User: The target is the DUF1795 domain-containing protein from Lachnospiraceae bacterium MD335: MEVQAMENEWQRISCLGDQISLMLPFGWARPSDEVTEKKFPYHSKPQEIFADDSISRLMTFNMLEKQLQNQQVYPAIREIQKVIVHMYPESVREPARKIASGIGEAAYFSYITGGVKEDCGHIMFVVPVHEKMMLGSYHFPAAQLDGEREVFLEILQSMQIREAIEG

The starting nanobody, numbered sequentially rather than by an antibody scheme, is: QVQLVESGGGLVRTGGSLRLSCAASGSLSSVVLTKWYRQAPGLQREWIATITSFGLTKYASSVEGRFTGSRENEETVYLYLNNLEPEDTAVYYCEVLDLRLEESYWGQGTQVTVSS

Backbone model:
Amino acid sequence: MEVQAMENEWQRISCLGDQISLMLPFGWARPSDEVTEKKFPYHSKPQEIFADDSISRLMTFNMLEKQLQNQQVYPAIREIQKVIVHMYPESVREPARKIASGIGEAAYFSYITGGVKEDCGHIMFVVPVHEKMMLGSYHFPAAQLDGEREVFLEILQSMQIREAIEG
Amino acid sequence: QVQLVESGGGLVRTGGSLRLSCAASGSLSSVVLTKWYRQAPGLQREWIATITSFGLTKYASSVEGRFTGSRENEETVYLYLNNLEPEDTAVYYCEVLDLRLEESYWGQGTQVTVSS
């Protein structure tokens, strides 16, 4: 698996109303309204959604009003992990980790849940953006977890804050 | 002291829709999970949906695809009930689970009645 090939085909895109930018793998885009409404009916749509062409890998981003500073990322992801334990007690989970992102400290963990045809892999992560919590989620086929973790880490490391955003 | 009030129930025909709300009042230290349950006459209370403070949702198979939960704000969660059937007739309750305090709070329920 060649990391350089993915980086050479990646493109930078604005995210969350230009609050940040990040690199995405080739072929990733915002899904059509039709696909989005099917995946997230009614009032459940994330603020930002990117997916591959087949919609087999999907990443979402939401800016929350909750305050978050760099030193708080690990406690914050641990609280989210408690929620996942409660919602999916049978899930297989990896320990939460703190890591540097392109815009400061971040924290994440991965888990696997059962699916109809194949198990689902997930990574949830938090990053402070203008001292508020940005919460992300990455969904993919569970068998791809090791490879998709590397994709996630590249995206995370590529993030940049945009200065044009005022609340 | 946290109080929860469900609202939005009522009488609706088969195939109709309703929006239930769960509104919290009082100080919450950490509101991370809102759960919806229902109880039909003579049956045990049934979990039907969980909505997290960050938008992740989970549904019982009996309602998946027809019911959708969403968070309106830190105080209010909605449950949209679509394509209702007479078997959906029940009192619907919300529970707010504070995982930091390991405490749960319950509302008094809102009646949903689905006529043929």
């Amino acid at each position: 698996m060649e990391v350089q090939a993915m980086e050479n085909e990646w493109q930078r895109i604005s995210c969350l109303g230009d609050q940040i930018s990040l690199m995405l793998p080739f072929g990733w885009a915002r899904p059509s309204d039709e696909v989005t409404e099917k995946k997230f009916p009614y009032h459940s749509k994330p603020q930002e959604i990117f997916a591959d062409d087949s919609i087999s890998r999907l990443m979402t981003f939401n800016m929350l009003e909750k305050q978050l500073q760099n030193q708080q990322v690990y406690p914050a992801i641990r609280e989210i992990q408690k929620v996942i334990v409660h919602m999916y007690p049978e899930s297989v989970r990896e320990p939460a980790r703190k890591i540097a992102s392109g815009i400061g400290e971040a924290a994440y963990f991965s888990y696997i849940t059962g699916g109809v045809k194949e198990d689902c892999g997930h990574i949830m992560f938090v990053v402070p953006v203008h001292e508020k919590m940005m919460l992300g989620s990455y969904h993919f086929p569970a068998a791809q977890l090791d490879g998709e973790r590397e994709v996630f880490l590249e995206i995370l490391q590529s993030m940049q804050i945009r200065e044009a955003i005022e609340g | 002291q946290v109080q929860l009030v469900e609202s939005g129930g009522g009488l609706v025909r088969t195939g109709g829709s309703l929006r239930l709300s769960c509104a919290a009042s009082g100080s919450l230290s950490s509101v991370v999970l809102t759960k919806w349950y229902r109880q039909a006459p003579g049956l045990q209370r049934e979990w039907i949906a969980t909505i997290t403070s960050f938008g992740l949702t989970k549904y019982a198979s009996s309602v998946e695809g027809r019911f959708t939960g969403s968070r309106e704000n830190e105080e209010t969660v909605y449950l949209y009930l679509n394509n209702l059937e007479p078997e959906d007739t029940a009192v619907y309750y919300c529970e707010v689970l504070d995982l930091r305090l390991e405490e749960s709070y319950w509302g008094q329920g809102t009646q949903v009645t689905v006529s043929s």

Reply: All structures and binding outcomes here are computed predictions, with no experiment behind them.

User: Binder T57, in CDR2, just grazes target M87 and Y88. Does the T57R variant bind more tightly or more loosely than the starting design?

Reply: More loosely, by prediction. R57 rests against target S44, while binder R100 loses both its salt bridge to target E79 and its proximity to target K66. The lost bridge may outweigh the new contact. The starting sequence remains the working design.

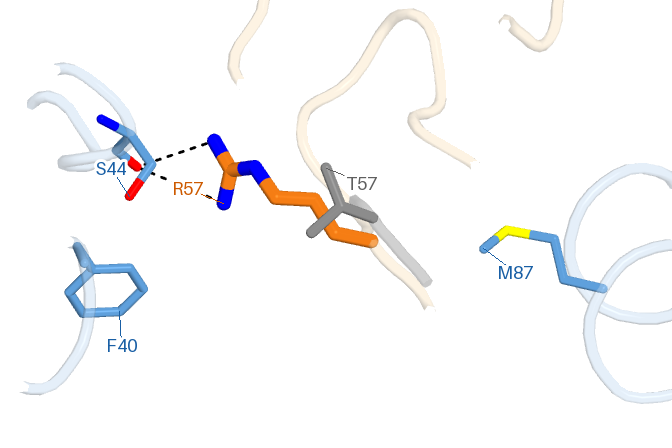
T57R is shown near target F40, S44 and M87, with the old side chain gray, the new one orange and target residues blue. Dashes in these pictures mark polar contacts in a single prediction; only those that persist from model to model count as bonds in the text.

User: Binder F54, also in CDR2, nestles against target I80, V83, M124 and L135. Does F54A improve, impair or maintain binding?

Reply: It is predicted to impair it severely, and no reliable bound pose emerges. Those helix and strand residues form a hydrophobic patch, which alanine is probably too small to cover. F54 stays.

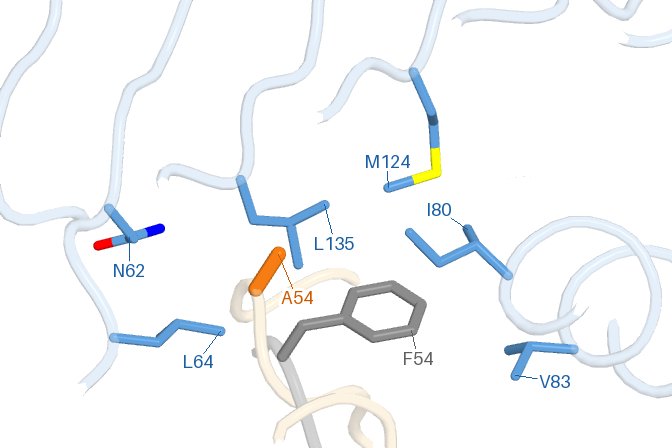
F54A is shown with target I80, V83, M124 and L135.

User: In CDR2, binder T52 sits against target V83 and M87. Does T52L give the target a stronger partner?

Reply: No, a far weaker one is predicted, with no dependable placement on the target. Leucine suits those hydrophobic neighbors chemically, so the likely problem is lack of room. The edit is dropped.

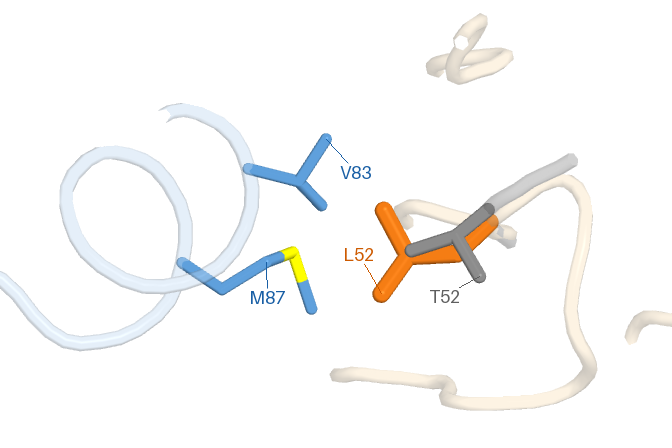
T52L is shown beside target V83 and M87.

User: Binder V31, in CDR1, has no consistent target contact. Should I expect V31L to leave binding intact or change it?

Reply: Expect it to stay intact. L31 reaches target E79 and V83, but perhaps buries too little surface to matter. The edit is not kept.

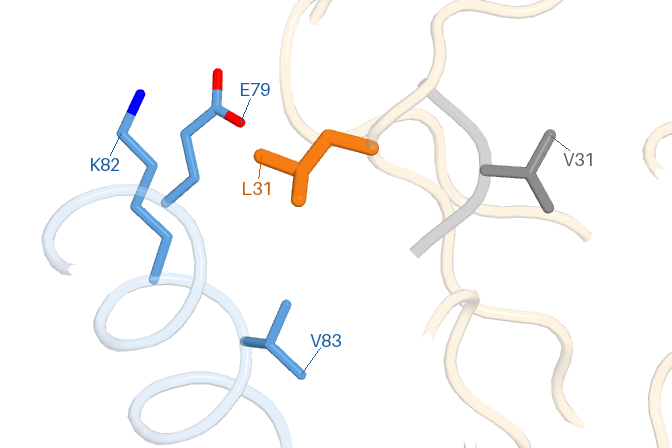
V31L is shown near target E79, K82 and V83.

User: Back at binder T57, with its faint contact to target M87 and Y88, does T57M make binding better?

Reply: No, predicted binding stays about the same, so T57 stays. M57 only skims target S44, M87 and Y88. Since a long neutral side chain is tolerated, arginine's trouble may lie in its charge or bulky tip.

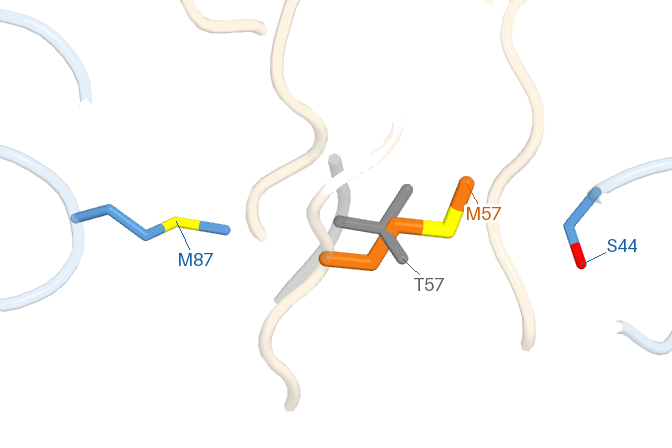
T57M is shown with target S44 and M87.

User: In CDR3, binder L97 brushes target H86, and binder L99 lies against target K82 and V83. Could L97F+L99F weaken the interaction?

Reply: Yes, it is expected to, so both leucines stay. F99 keeps both contacts and adds target H86, while F97 finds no steady partner. Two neighboring rings may be hard to accommodate, but neither edit can be blamed alone.

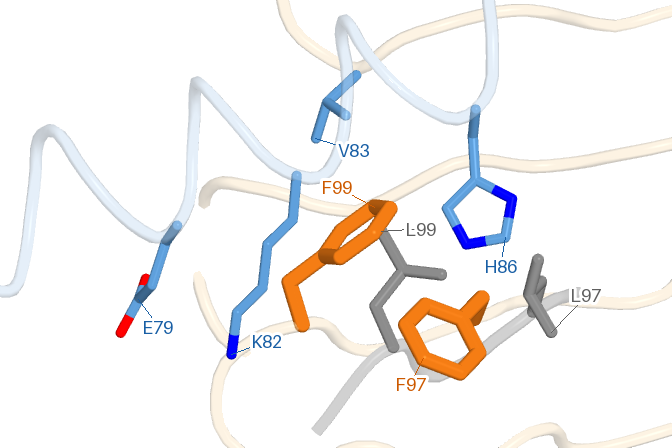
L97F+L99F is shown with target E79, K82, V83 and H86.

User: Binder F54 covers target I80, V83, M124 and L135, and binder L97 lightly meets target H86. Is F54N+L97V tighter or looser than the working design?

Reply: Much looser in the prediction, which yields no convincing complex. A small polar asparagine is probably a poor match for that hydrophobic patch, consistent with F54A, though L97V may contribute too. Neither edit is kept.

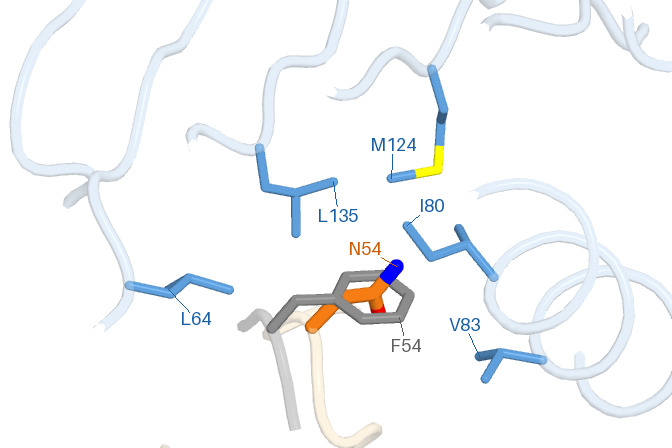
F54N is shown among target L64, I80, V83, M124 and L135.

User: What is your estimate for L99W, which replaces the binder leucine touching target K82 and V83?

Reply: It is predicted to maintain binding. W99 meets target I80 instead, and binder L101 picks up target K82. Meanwhile binder T52 loses its packing with target V83, as do binder S70 and Y80 with target H43. The gains and losses seem to cancel, and L99 stays.

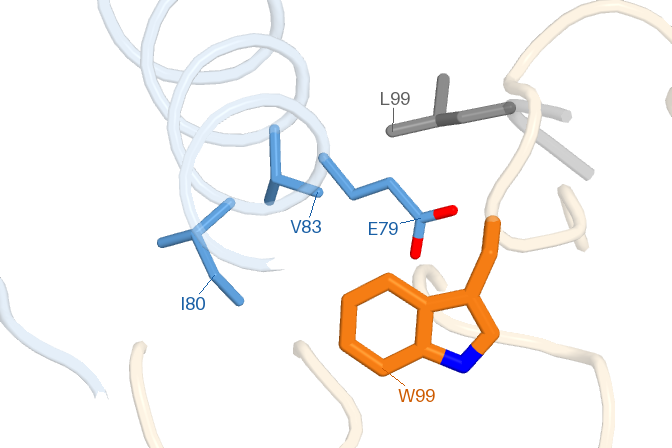
L99W is shown near target E79, I80 and V83, with the old binder laid onto the new pose.

User: Binder K58, in CDR2, hydrogen-bonds to the backbone of target M87 and lies along target M87 and Y88. Does K58G make a stronger partner?

Reply: No, a weaker one is predicted, so the working design is unchanged. G58 retains only a glancing contact with target M87. Removing the side chain takes away the hydrogen bond and the packing, which probably explains the loss, and glycine may also loosen the local backbone.

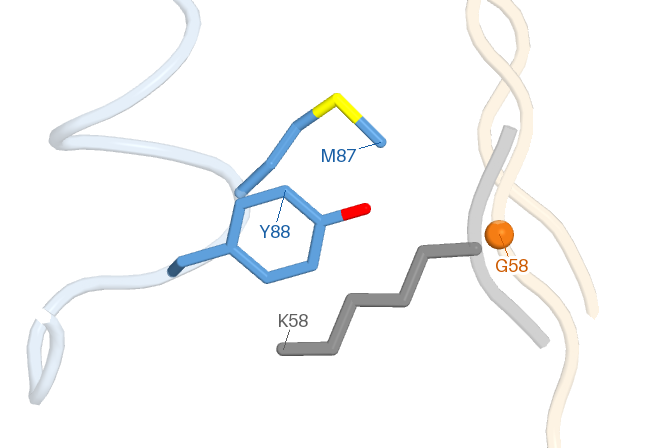
K58G is shown beside target M87 and Y88.

User: Binder S30, in CDR1, hardly reaches target E79, while binder T52 contacts target V83 and M87. Should S30A+T52I leave binding intact or change it?

Reply: It is predicted to change it greatly for the worse, with no trustworthy pose. The resemblance to T52L suggests crowding at binder position 52, although the effect of S30A is not separated out. Both edits are set aside.

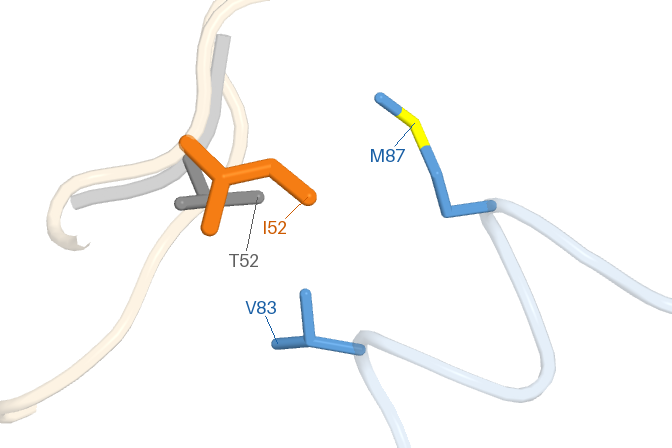
T52I is shown with target V83 and M87.

User: Binder L33, in CDR1, leans on target V83, H86 and M87. Does L33W make the nanobody bind better?

Reply: No, modelled binding is far worse, and the variant finds no credible position on the target. Leucine already sits against the target helix, so tryptophan's large, rigid ring system probably cannot fit. The edit is discarded.

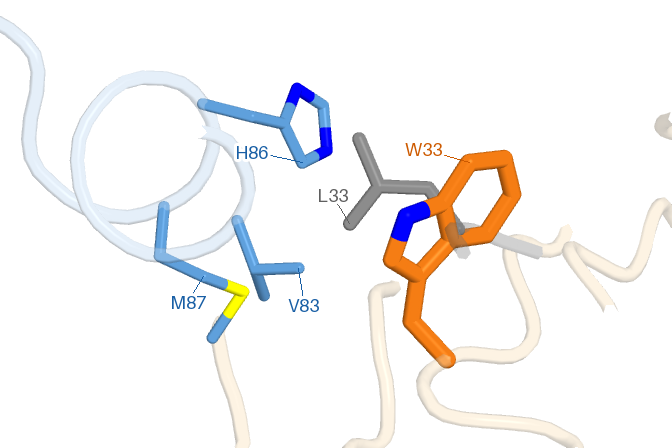
L33W is shown near target V83, H86 and M87.

User: Could T52A, which shortens the binder threonine lying against target V83 and M87, weaken the interaction?

Reply: Unlikely; it is predicted to strengthen it, and this variant becomes the working design. A52 only grazes those two residues, so added contact does not explain the gain. Taken with the leucine and isoleucine variants, it suggests a cramped spot where a smaller side chain lets CDR2 settle more comfortably. Removing a hydroxyl from hydrophobic surroundings may help too.

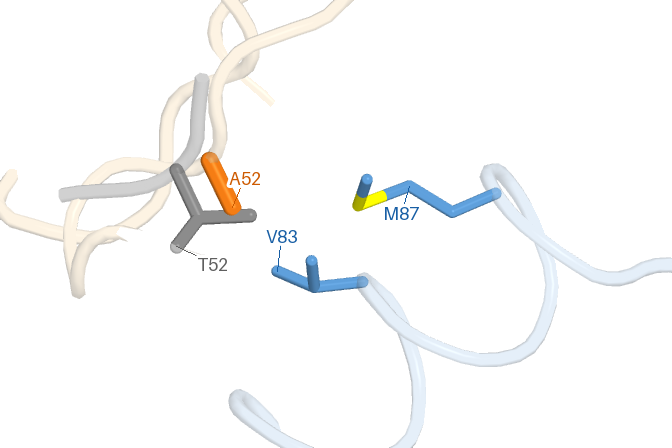
T52A is shown next to target V83 and M87.

User: Binder K58 still touches target M87 and Y88 and hydrogen-bonds to the M87 backbone. Does the K58R variant bind more tightly or more loosely than the working design?

Reply: More tightly, by prediction, so K58R joins T52A. R58 preserves the hydrogen bond and the packing, and adds a salt bridge to target E90. Arginine's longer reach and broad charged tip probably let it serve the backbone and the acidic side chain together.

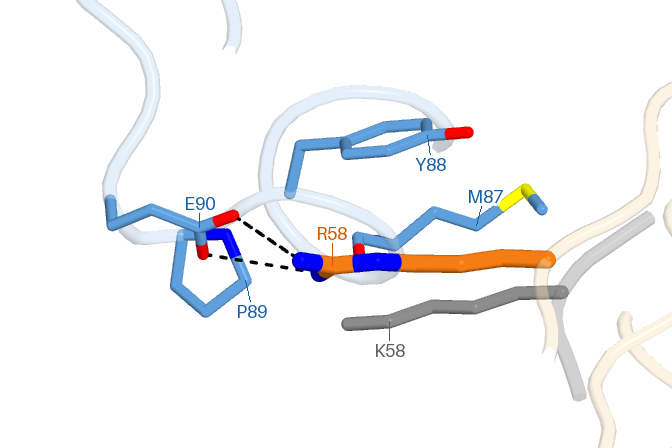
K58R is shown with target M87, Y88, P89 and E90.

User: Binder R100, in CDR3, forms a salt bridge with target E79 but lies near target K66, another positive charge. Does R100K improve, impair or maintain binding?

Reply: It is expected to maintain it, and R100 stays. K100 keeps the bridge and no longer sits close to target K66. Either basic residue seems able to pair with target E79, and any relief from repulsion appears too small to matter.

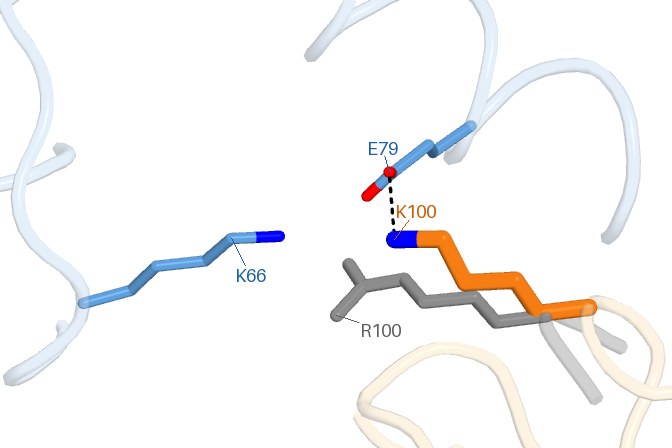
R100K is shown near target K66 and E79.

User: Binder R58 engages target M87, Y88 and E90, while binder L97 only skims target H86. Does R58K+L97I give the target a stronger partner?

Reply: No, the prediction is a weaker one, so neither edit is kept. K58 holds the backbone hydrogen bond and the contact with target Y88, but loses the bridge to target E90 and the packing against target M87. I97 still just brushes target H86, and binder Y80 gains packing with target H43. The lost bridge is the likely cause, given the result for K58R alone, though L97I may play a part.

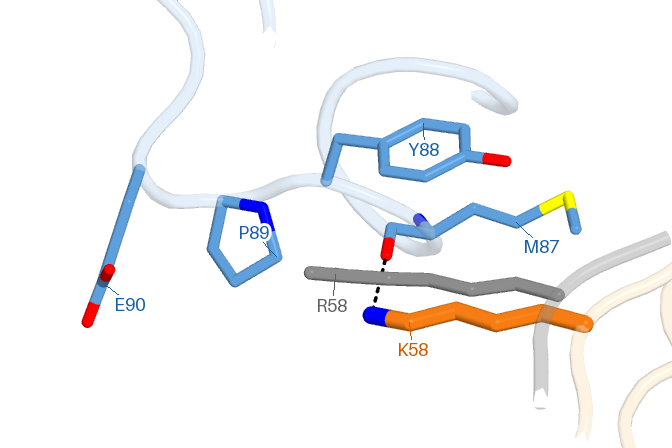
R58K is shown beside target M87, Y88, P89 and E90.

User: Binder S104, in CDR3, makes no lasting contact with the target. Should I expect S104T to leave binding intact or change it?

Reply: Expect it to stay intact. T104 likewise finds no regular partner, and although binder L33 gains packing with target V83, that brings no evident benefit. A conservative edit outside the contact surface probably has little to act on. S104 stays.

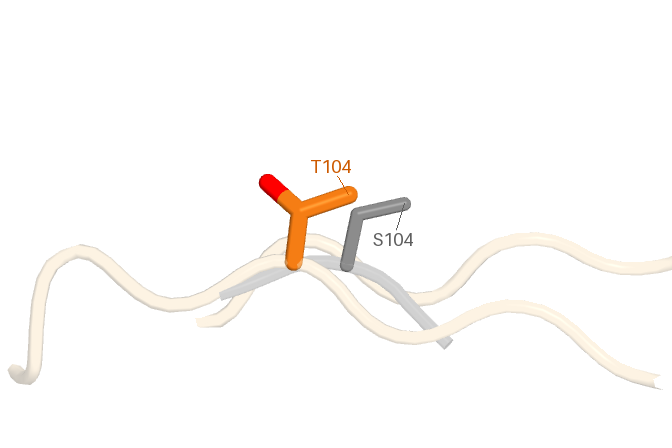
S104T is shown with no target residue close enough to draw.

User: Binder S29, in CDR1, has no stable target contact, and binder R100 pairs with target E79 near target K66. Does S29T+R100K make binding better?

Reply: No, computed binding stays about the same, and the working design is unchanged. T29 gains no steady contact. K100 keeps the salt bridge and this time remains near target K66, so lysine does not reliably escape that charge. Both edits seem to preserve the existing chemistry.

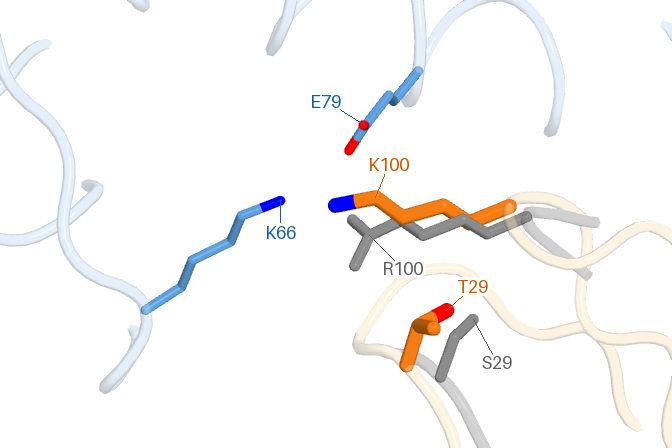
S29T+R100K is shown with target K66 and E79.

User: In the working design, binder L33 rests on target H86 and M87, and binder L56, in CDR2, touches target M87. Could L33V+L56F weaken the interaction?

Reply: Unlikely; it is predicted to strengthen it, and both edits are carried forward. V33 sits against target V83 and H86, while F56 spreads across target I80, V83, I84, M87, M124 and L135. Binder F54 gives up target M124 and L135 and gains target M133, and binder Y80 loses contact with target Y42.

The two phenylalanines appear to share the hydrophobic patch and cover it more fully. The smaller valine may make room for that arrangement, but neither edit is tested alone, so the credit belongs to the pair.

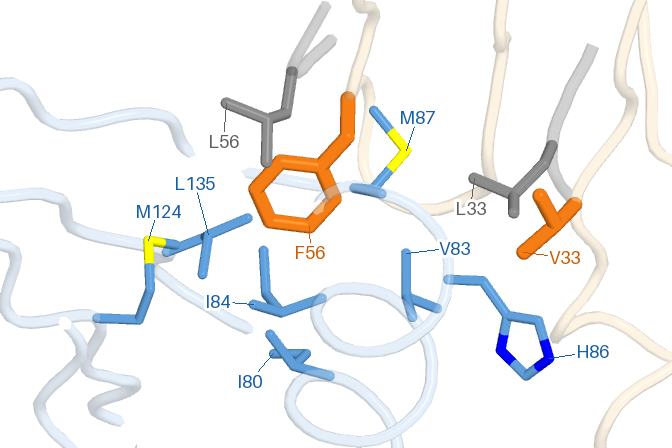
L33V+L56F is shown among target I80, V83, I84, H86, M87, M124 and L135.

User: Which design comes out best overall?

Reply: The one carrying L33V+T52A+L56F+K58R, which is predicted to bind far better than the start and has a confidently modelled interface. Its sequence is: QVQLVESGGGLVRTGGSLRLSCAASGSLSSVVVTKWYRQAPGLQREWIATIASFGFTRYASSVEGRFTGSRENEETVYLYLNNLEPEDTAVYYCEVLDLRLEESYWGQGTQVTVSS

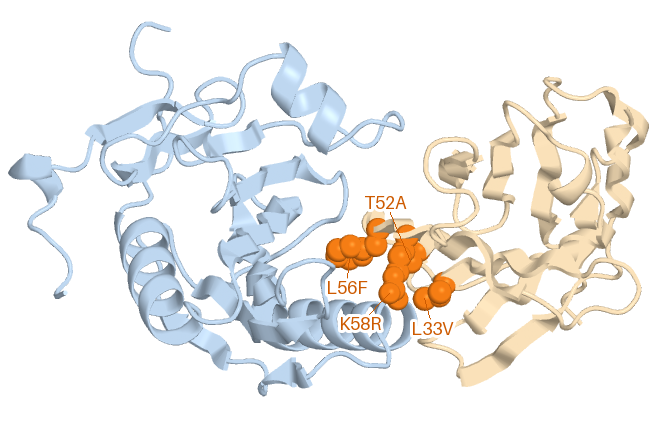
The whole final complex is shown with the target pale blue, the binder pale orange and the side chains that differ from the start as orange spheres.

User: What does this target want from a binder?

Reply: The predictions favor aromatic cover for the hydrophobic patch formed by the target's helix and strands. Binder F54 meets target L64, K66, I80, V83 and M133, and binder F56 extends that cover to target I84, M87, M124 and L135. Beside the rings, they favor compact side chains: alanine at binder position 52, and a modest aliphatic residue at 33, with valine working alongside F56.

Around this core, they favor arginine at binder position 58, which reaches both the backbone of target M87 and the charge of target E90. Either arginine or lysine at binder position 100 can pair with target E79. Binder L97 and L99 lie along the target helix, and framework residues E64, G65 and T68 of the binder meet the target loop at Y42 and H43.

The predictions argue against small or polar replacements for binder F54, extra bulk at 52, tryptophan at 33, glycine at 58, arginine at 57, and phenylalanines at 97 and 99 together. A new contact does not by itself improve predicted binding, as V31L shows, and in a tight spot a smaller side chain can be the better choice.